The target is a type II toxin-antitoxin system HicA family toxin from Deinococcus.

Target sequence: MNRKAKLIAELLAFPTSMDFSDVQRVLEQHGFELRKVSGSHAIFTDGHLTLSIPTISGRVVKRTYLIQIAQALGLGGENE

Starting nanobody, numbered sequentially along the chain: EVQLVESGGGLVQPGGSLRLSCAASGGTSRIYRMGWFRQAPGKEREFVAAISSRVDITAYADSVKGRFTISADNSKNTAYLQMNSLKPEDTAVYYCAKPNSRGGIDWGQGTLVTVSS

Backbone model:
Amino acid sequence: MNRKAKLIAELLAFPTSMDFSDVQRVLEQHGFELRKVSGSHAIFTDGHLTLSIPTISGRVVKRTYLIQIAQALGLGGENE
Amino acid sequence: EVQLVESGGGLVQPGGSLRLSCAASGGTSRIYRMGWFRQAPGKEREFVAAISSRVDITAYADSVKGRFTISADNSKNTAYLQMNSLKPEDTAVYYCAKPNSRGGIDWGQGTLVTVSS
């Protein structure tokens, strides 16, 4: 299983949290770039959509934001 | 308001099989992402399997890989969990799950699976 598919499968599993480095990697694999870090928030953009992602100490992203990220990446959600 | 209703649980001997169903009702949207969790008495609810039928990707907990298969019928907003080669350790209440628009998880009521001789 390649790294991209492994990260997507991890995100799909409704994790309680993911390491920020893994979240950054999956976002970059989908055309987002880290624009800046503002306090506890990491700001990503693909040129059209901007995501402000709260982190815990810049290291961890919690489930509620992972679910929102998965929706933004097209993995499916309610009312799409 | 979307409701998730699990069915298909029961008593089965070790080595047996069961198929669980989870139907989503009460909403107007198709549900492309669904999963299964389970909770044994005195333990935390744990992930079992998930599917995104939009991109045809599945994920499984290591403890069930090769024995359980998740699938979905999007036209019925229904997910299935085929459970083969069941073990006593698989005894739990199985819950269906889907993401919601608030960044959380909507849970079903659960269906009890008991694997015992």
């Amino acid at each position: 299983m390649n790294r991209k598919a492994k990260l997507i499968a991890e995100l799909l599993a409704f994790p309680t949290s993911m390491d920020f480095s893994d979240v950054q990697r999956v976002l970059e694999q989908h055309g987002f770039e880290l624009r800046k870090v503002s306090g506890s928030h990491a700001i990503f953009t693909d040129g059209h959509l901007t995501l402000s992602i709260p982190t815990i100490s810049g290291r961890v992203v919690k489930r509620t934001y992972l679910i929102q990220i998965a929706q933004a990446l097209g993995l499916g959600g309610e009312n799409e | 308001e979307v409701q998730l209703v699990e069915s298909g649980g029961g008593l089965v001997q070790p080595g047996g099989s069961l198929r669980l169903s989870c139907a989503a009702s009460g909403g107007t949207s198709r549900i492309y992402r669904m999963g299964w969790f389970r909770q044994a008495p005195g333990k935390e609810r744990e992930f079992v399997a998930a599917i995104s039928s939009r991109v045809d990707i599945t994920a499984y907990a290591d403890s069930v890989k090769g024995r359980f298969t998740i699938s979905a019928d999007n036209s019925k907003n229904t997910a299935y969990l085929q459970m083969n080669s069941l073990k006593p350790e698989d005894t739990a209440v199985y819950y269906c799950a889907k993401p919601n628009s608030r960044g959380g998880i909507d849970w079903g009521q659960g269906t009890l699976v008991t694997v015992s001789s």

Every structure and binding effect described here is computed rather than measured.

Round 1 changes the binder's A to D at position 50, S to T at position 52 and G to N at position 103. In CDR2, A50 rests against target L12 and F14, while S52 touches L12 and hydrogen-bonds to the L75 backbone. In CDR3, the G103 backbone bonds to target T64. In this variant, predicted binding is far weaker than in the starting design, so the mutations are dropped. No reliable pose emerges, possibly because aspartate puts a charge against hydrophobic side chains.

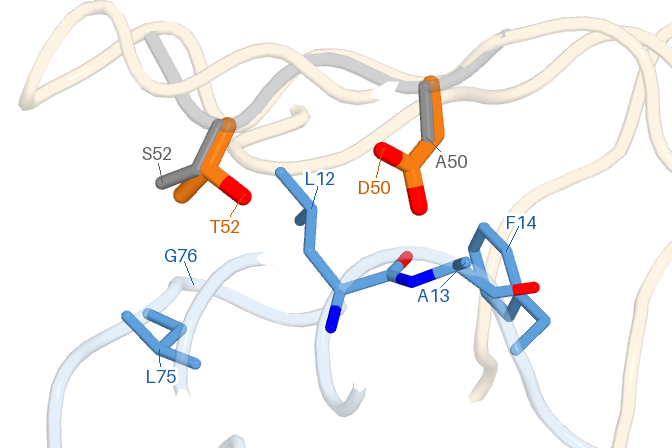
S to T at position 52 and A to D at position 50, overlaid on the earlier pose near target L12, F14 and L75, with old side chains gray, new ones orange and target residues blue. Each close-up shows one of several predicted models, with close polar atoms joined by dashes; the description keeps to bonds found in a majority of the models.

Round 2 changes M to Y at position 34, R to H at position 54 and P to R at position 99. Binder M34 grazes target F14, R54 grazes G74 and G76, and P99 sits against F14. What these mutations do is sharply reduce predicted binding, and they are discarded. The model finds no dependable pose. Flexible, charged arginine may be a poor substitute for proline beside an aromatic ring.

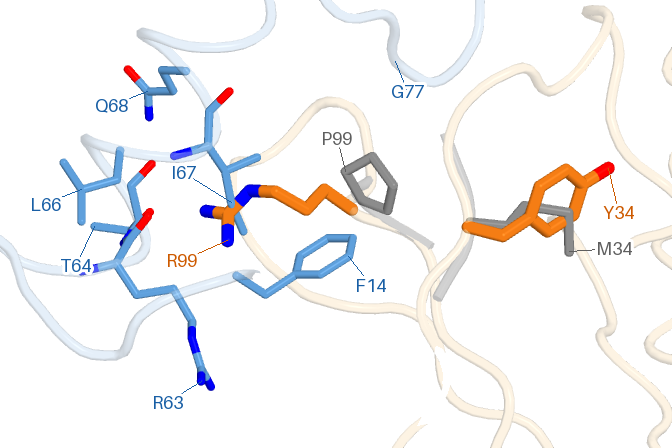
P to R at position 99 and M to Y at position 34, overlaid on the earlier pose near target F14 and I67.

Round 3 changes S to R at position 29, M to R at position 34 and D to G at position 56. In CDR1, S29 touches target N79 and M34 grazes F14, while CDR2's D56 has no steady partner. With these in place, the binder is predicted to outperform the start and becomes the best design so far. R29 forms a salt bridge with target E78, and binder Y32 and A59 gain contacts with E80 and L12, respectively. R34 and G56 remain marginal to the interface, so charge pairing with the target's acidic tail is a plausible explanation.

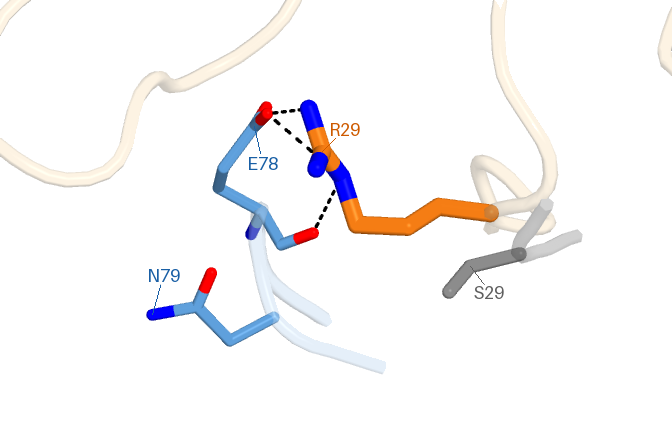
S to R at position 29, near target E78 and N79.

Round 4 changes S to N at position 52, S to T at position 101 and I to T at position 105. Binder S52 bonds to the target's L75 backbone, S101 touches E78, and I105 lies against F14 and R63. The mutations may render the binder far less potent at binding than the best design so far, according to the prediction, and are not kept. The pose is unresolved. Asparagine may be too long for serine's hydrogen bond, and threonine offers F14 less hydrophobic surface.

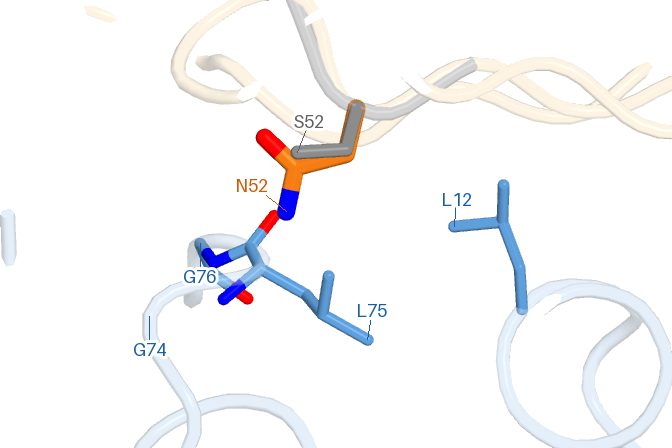
S to N at position 52, overlaid on the earlier pose near target L12 and L75.

Round 5 changes R to F at position 33, T to Y at position 58 and G to A at position 103. Binder R33 hydrogen-bonds to the target's L11 backbone and lies against L12 and F14. T58 only brushes target L12, as G103 does R63, T64 and I67. Carrying these mutations, the binder is expected to attach much less firmly, so they are set aside. No trustworthy pose results, and phenylalanine's lack of a side-chain hydrogen-bond donor is one possible cause.

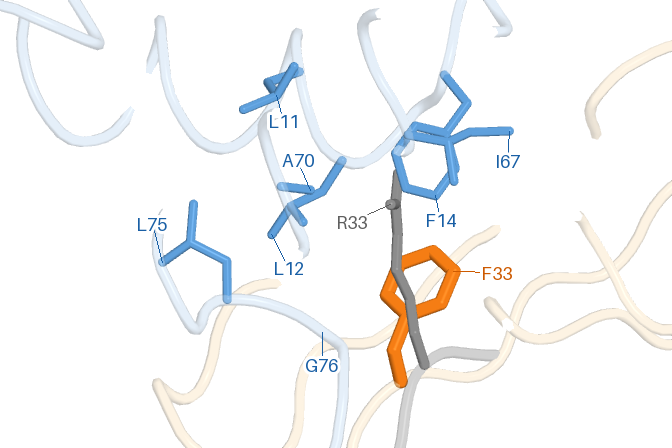
R to F at position 33, near target L11, L12 and F14.

Round 6 changes R to V at position 29, R to Y at position 30 and I to V at position 57. Binder R29 pairs with target E78, R30 grazes E80, and I57 rests on I8. As for this set, the binder ends up binding better in the model, and all three mutations carry forward. V29 touches target E80, Y30 has no steady partner, and V57 skims I8 and L12. These contacts do not explain the gain.

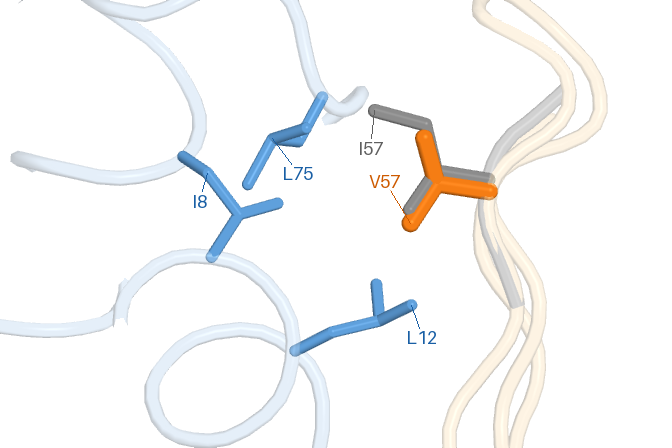
I to V at position 57, near target I8, L12 and L75.

Round 7 changes V to R at position 29, Y to R at position 30 and R to Y at position 33. Binder V29 touches target E80, Y30 is unengaged, and R33 bonds to the L11 backbone while contacting L12, F14 and G76. In this variant, the computed bond with the target is stronger than in the best design so far, which it replaces.

The pose shifts. Y33 covers the same three target residues but hydrogen-bonds to the L12 backbone, and the backbones of binder Y32 and Y33 both bond to that of G76. R30 holds target E78 through a salt bridge and backbone hydrogen bonds, while R29 lies along E78 to E80 and bonds to the N79 and E80 backbones. Binder F37 and I105 leave target F14, and A59 leaves L12. A closer grip on the tail probably outweighs those losses, though no single mutation can take the credit.

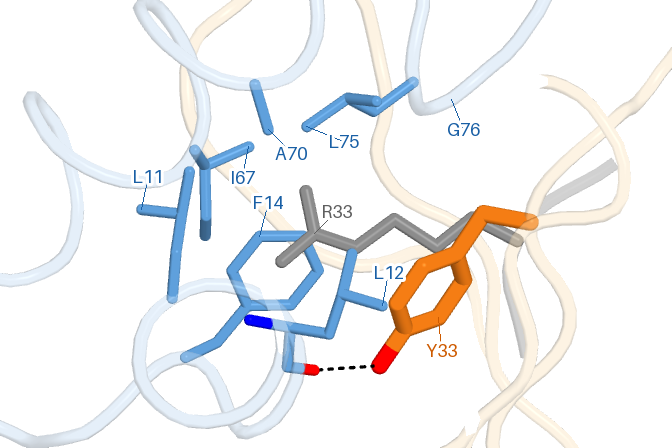
R to Y at position 33, near target L11, L12, F14 and G76.

Round 8 changes Y to R at position 33, A to L at position 59 and N to H at position 100. Binder Y33 bridges target L12, F14 and G76, A59 touches A9, and N100 grazes I67 and Q71. What the mutations do is greatly reduce modelled binding, and they are dropped. There is no reliable pose. Since earlier designs accommodate R33, crowding of the target helix by L59 may contribute.

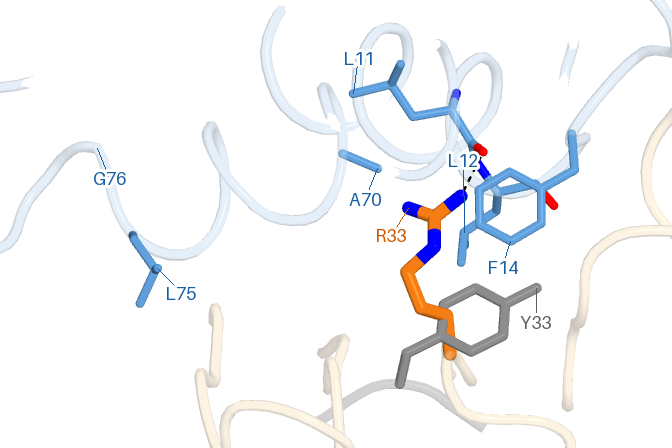
Y to R at position 33, near target L12, F14 and G76.

Round 9 changes A to W at position 50, S to L at position 52 and G to E at position 103. Binder A50 and S52 both meet target L12, with S52 also bonding to L75 and G103 to T64. With these in place, the binder is predicted to underperform the best design so far by a wide margin, and none is kept. The pose is uncertain, perhaps because the space beside L12 fits only small side chains.

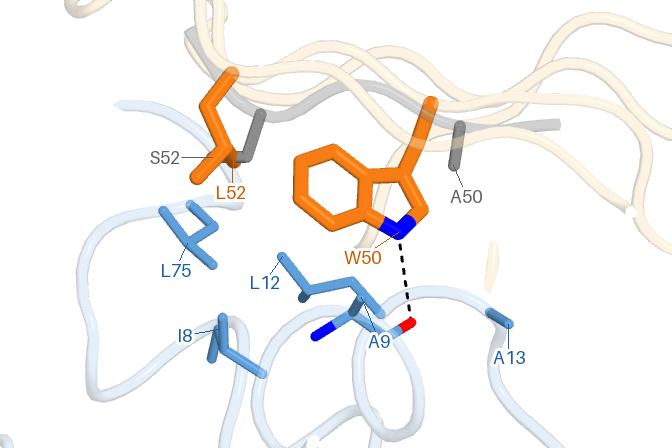
A to W at position 50 and S to L at position 52, near target L12 and L75.

Round 10 changes R to V at position 30, T to R at position 58 and G to D at position 103. Binder R30 grips target E78, T58 brushes M1 and A9, and G103 bonds to T64. The mutations may render the binder far less potent in predicted binding, so they are discarded. D103 keeps the T64 bond and adds one to target Q68, and R58 only grazes A9. V30 has no steady contact and binder R29 stops packing against E80, suggesting that the new helix contacts cannot repay a looser tail.

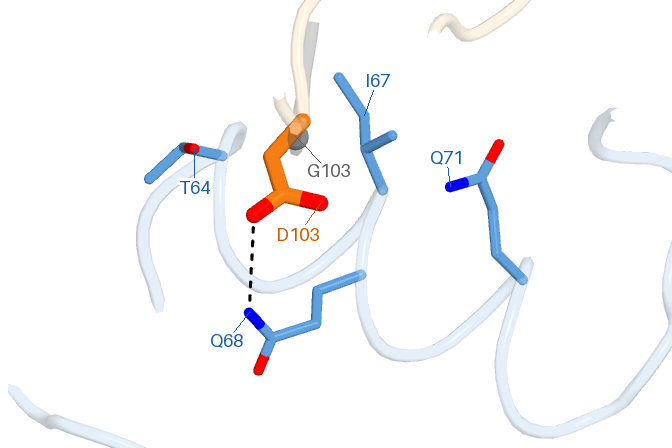
G to D at position 103, near target T64 and Q68.

Round 11 changes R to Y at position 29, V to M at position 55 and N to Q at position 100. Binder R29 runs along target E78 to E80, V55 touches L75, and N100 skims I67 and Q71. Carrying these mutations, the binder is expected to attach far less firmly, and they are not retained. M55 and Q100 keep the old partners, but Y29 reaches only E78, and binder R30 no longer packs against it. The lost hydrogen bonds to the tail are a likely cost.

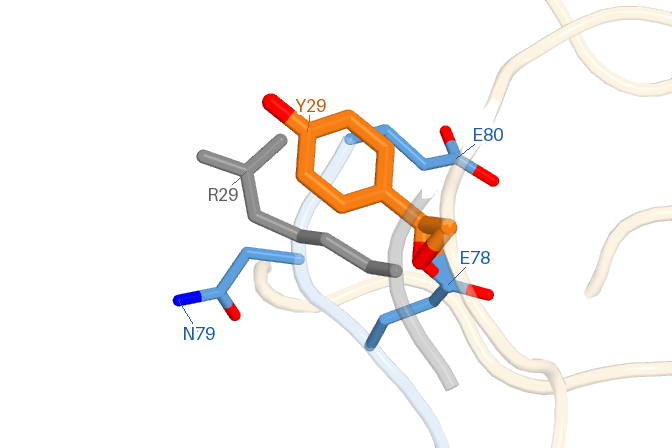
R to Y at position 29, near target E78, N79 and E80.

Round 12 changes R to N at position 29, A to F at position 50 and V to F at position 57. Binder R29 holds the target's tail, A50 meets L12, and V57 nestles against I8, A9 and L12. As for this combination, the binder ends up binding far worse in the model, and the best design so far stands. No dependable pose appears. Two added rings may overfill the space along the target helix.

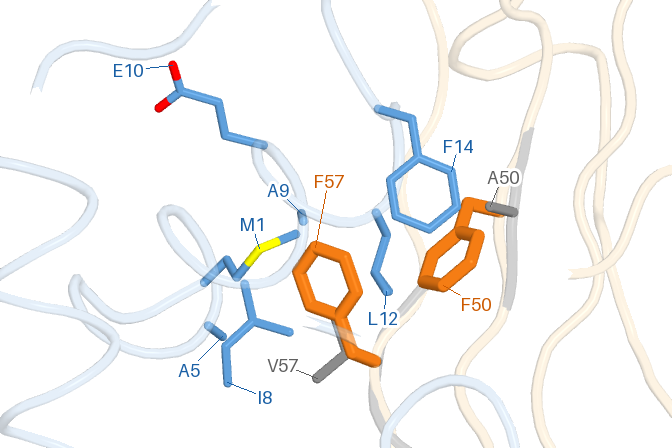
V to F at position 57 and A to F at position 50, overlaid on the earlier pose near target I8, A9 and L12.

Round 13 changes R to L at position 29, Y to L at position 33 and V to I at position 57. Binder R29 bonds to target N79 and E80, Y33 bonds to L12 and G76, and V57 touches I8, A9 and L12. In this variant, the predicted bond with the target is much weaker, and the mutations are dropped. The pose is unresolved, plausibly because neither leucine side chain can donate a hydrogen bond.

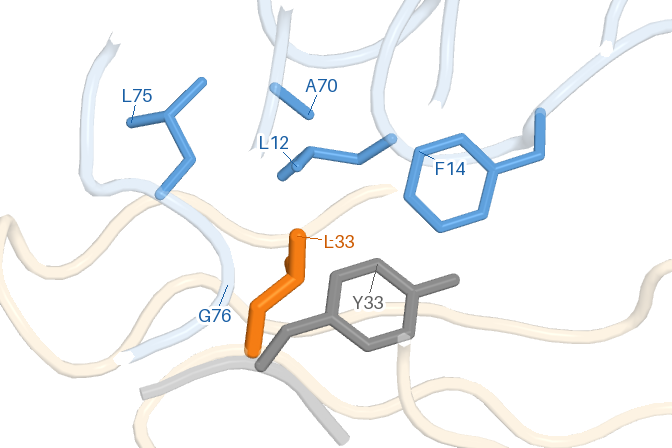
Y to L at position 33, overlaid on the earlier pose near target L12, F14 and G76.

Round 14 changes Y to L at position 33, V to I at position 55 and V to I at position 57. Binder Y33 bridges target L12, F14 and G76, V55 meets L75, and V57 meets I8, A9 and L12. What these mutations do is cut computed binding steeply, so they too are dropped. Both isoleucines still pack, though I57 misses A9. L33 keeps tyrosine's neighbors without its hydrogen bonds, and binder R30 loses much of its hold on target E78, although K98 gains a salt bridge there. Hydrophobic packing alone seems insufficient at position 33.

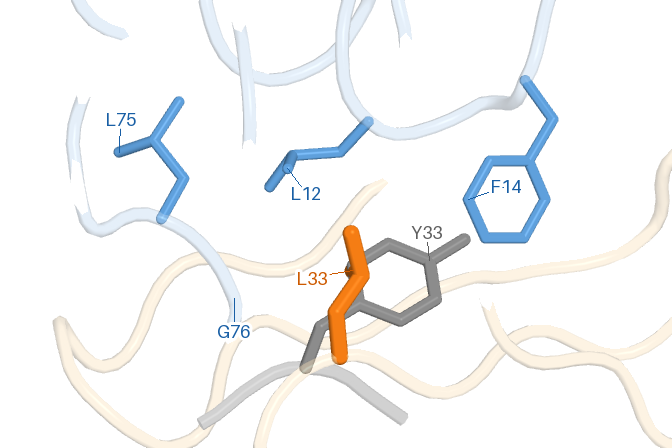
Y to L at position 33, near target L12, F14, L75 and G76.

Round 15 changes R to S at position 29, R to S at position 30 and N to R at position 100. The two arginines hold target E78 to E80, while N100 grazes I67 and Q71. With these in place, the binder falls far below the best design so far in predicted binding and is set aside. S29 touches only target N79, S30 and R100 make glancing contacts, and the bonds from Y33 to G76 and G103 to T64 disappear. Positive charge in CDR3 apparently cannot replace the CDR1 arginines.

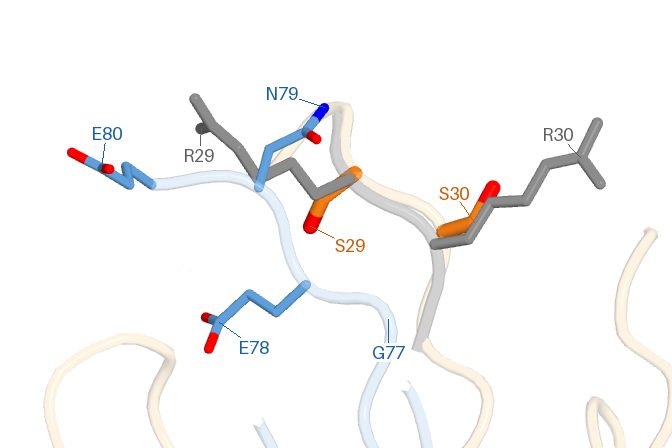
R to S at positions 29 and 30, near target G77 to E80.

Round 16 changes Y to N at position 33, P to T at position 99 and R to Y at position 102. Binder Y33 and P99 both contact target F14, P99 also meets Q71, and R102 brushes T64 and Q68. The mutations may render the binder much less potent in modelled binding, and none carries forward. No reliable pose is found. Replacing both rings beside F14 with small polar groups may leave it poorly covered.

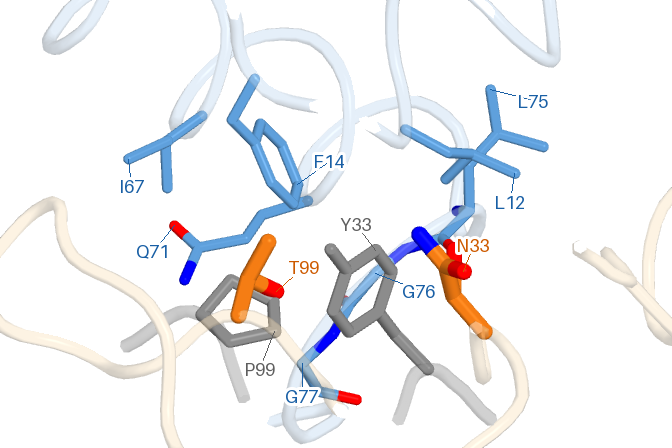
Y to N at position 33 and P to T at position 99, overlaid on the earlier pose near target L12, F14 and Q71.

Round 17 changes R to Y at position 30, S to T at position 52 and G to V at position 103. The old residues hydrogen-bond to target E78, L75 and T64, respectively. Carrying these mutations, the binder is predicted to attach far less firmly, and they are discarded. T52 keeps its bond, V103 trades T64 for contact with Q68, and Y30 only skims the tail. Binder R29 gains a salt bridge with E80, but Y32 and Y33 lose their backbone bonds to G76, which probably matters more.

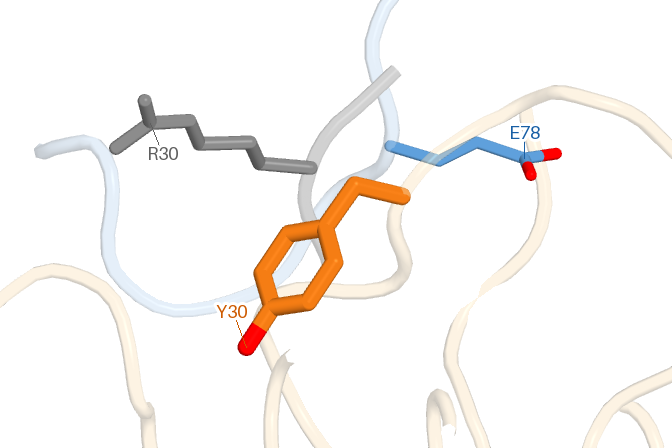
R to Y at position 30, near target E78.

Round 18 changes Y to D at position 32, N to Y at position 100 and I to L at position 105. Binder Y32 lies on target G76 and G77, N100 grazes I67 and Q71, and I105 touches I67. As for these mutations, the binder ends up with far worse computed binding, and they are not kept. L105 adds contact with target F14 and Y100 stays peripheral, but D32 touches only G77, and its CDR1 neighbors lose tail contacts. Aspartate may cover the glycines poorly and repel the acidic tail.

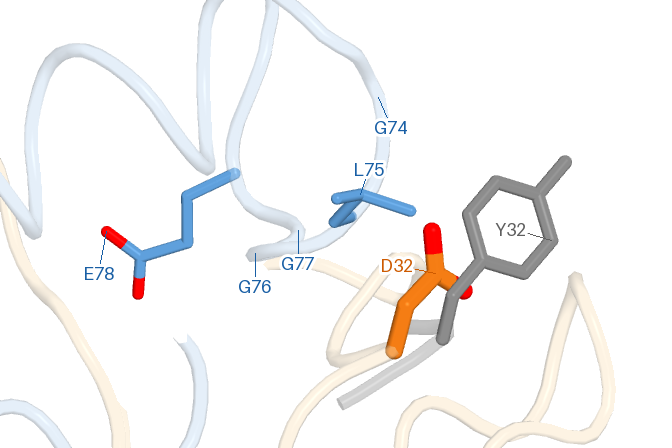
Y to D at position 32, near target G76, G77 and E78.

Round 19 changes R to S at position 29, Y to G at position 32 and N to K at position 100. Binder R29 holds target E78 to E80, Y32 covers G76 and G77, and N100 brushes I67 and Q71. In this variant, the predicted bond with the target is far weaker than in the best design so far, which stands. The K100 backbone bonds to target Q71, but S29 disengages, G32 only grazes G77, and R30 loses its backbone bonds to E78. The larger side chains probably help keep the tail aligned with CDR1.

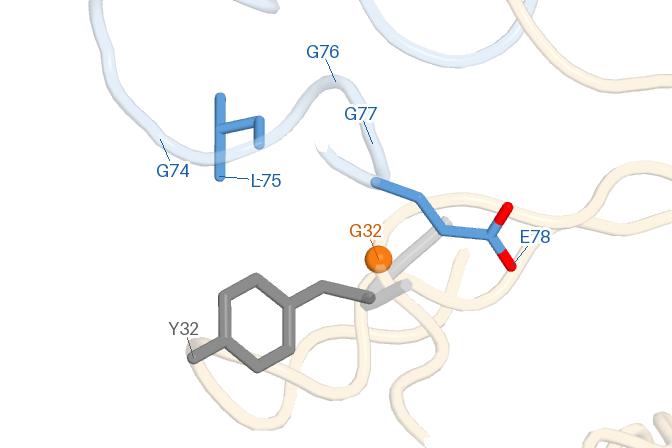
Y to G at position 32, near target G76, G77 and E78.

The best design overall comes from round 7 and is predicted to bind far better than the start, with a confidently modelled interface. It carries S to R at position 29, R to Y at position 33, M to R at position 34, D to G at position 56 and I to V at position 57.

Final sequence: EVQLVESGGGLVQPGGSLRLSCAASGGTRRIYYRGWFRQAPGKEREFVAAISSRVGVTAYADSVKGRFTISADNSKNTAYLQMNSLKPEDTAVYYCAKPNSRGGIDWGQGTLVTVSS

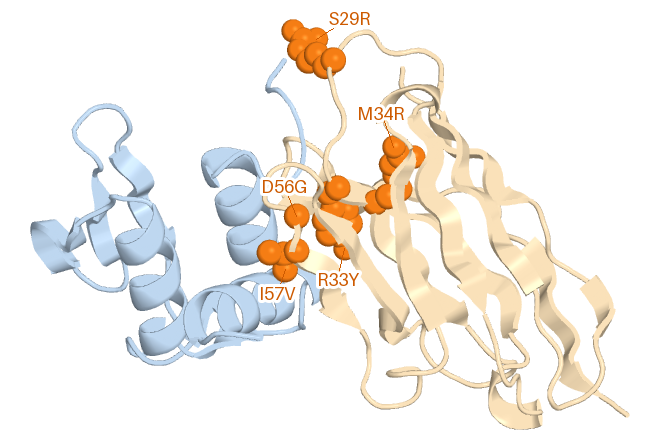
The final complex, with the target pale blue, the binder pale orange and side chains that differ from the start as orange spheres.

The predictions favor a binder whose CDR1 holds the target's tail from G76 to E80. That means long, positive, hydrogen-bonding arginines at positions 29 and 30, an aromatic ring at 32 over the target's glycines, and tyrosine at 33 to combine packing against L12 and F14 with a hydrogen bond. In CDR2, they favor compact A50, S52, V55, V57 and A59 against target I8, A9, L12 and L75. In CDR3, they favor keeping P99 beside target F14, G103 beside T64 and I105 against I67.

They disfavor bulk or charge at binder position 50, large residues at 52, leucine, phenylalanine or asparagine at 33, aspartate or glycine at 32, and CDR3 contacts gained at the tail's expense. Because every round combines mutations, these preferences are inferences about each position rather than isolated effects.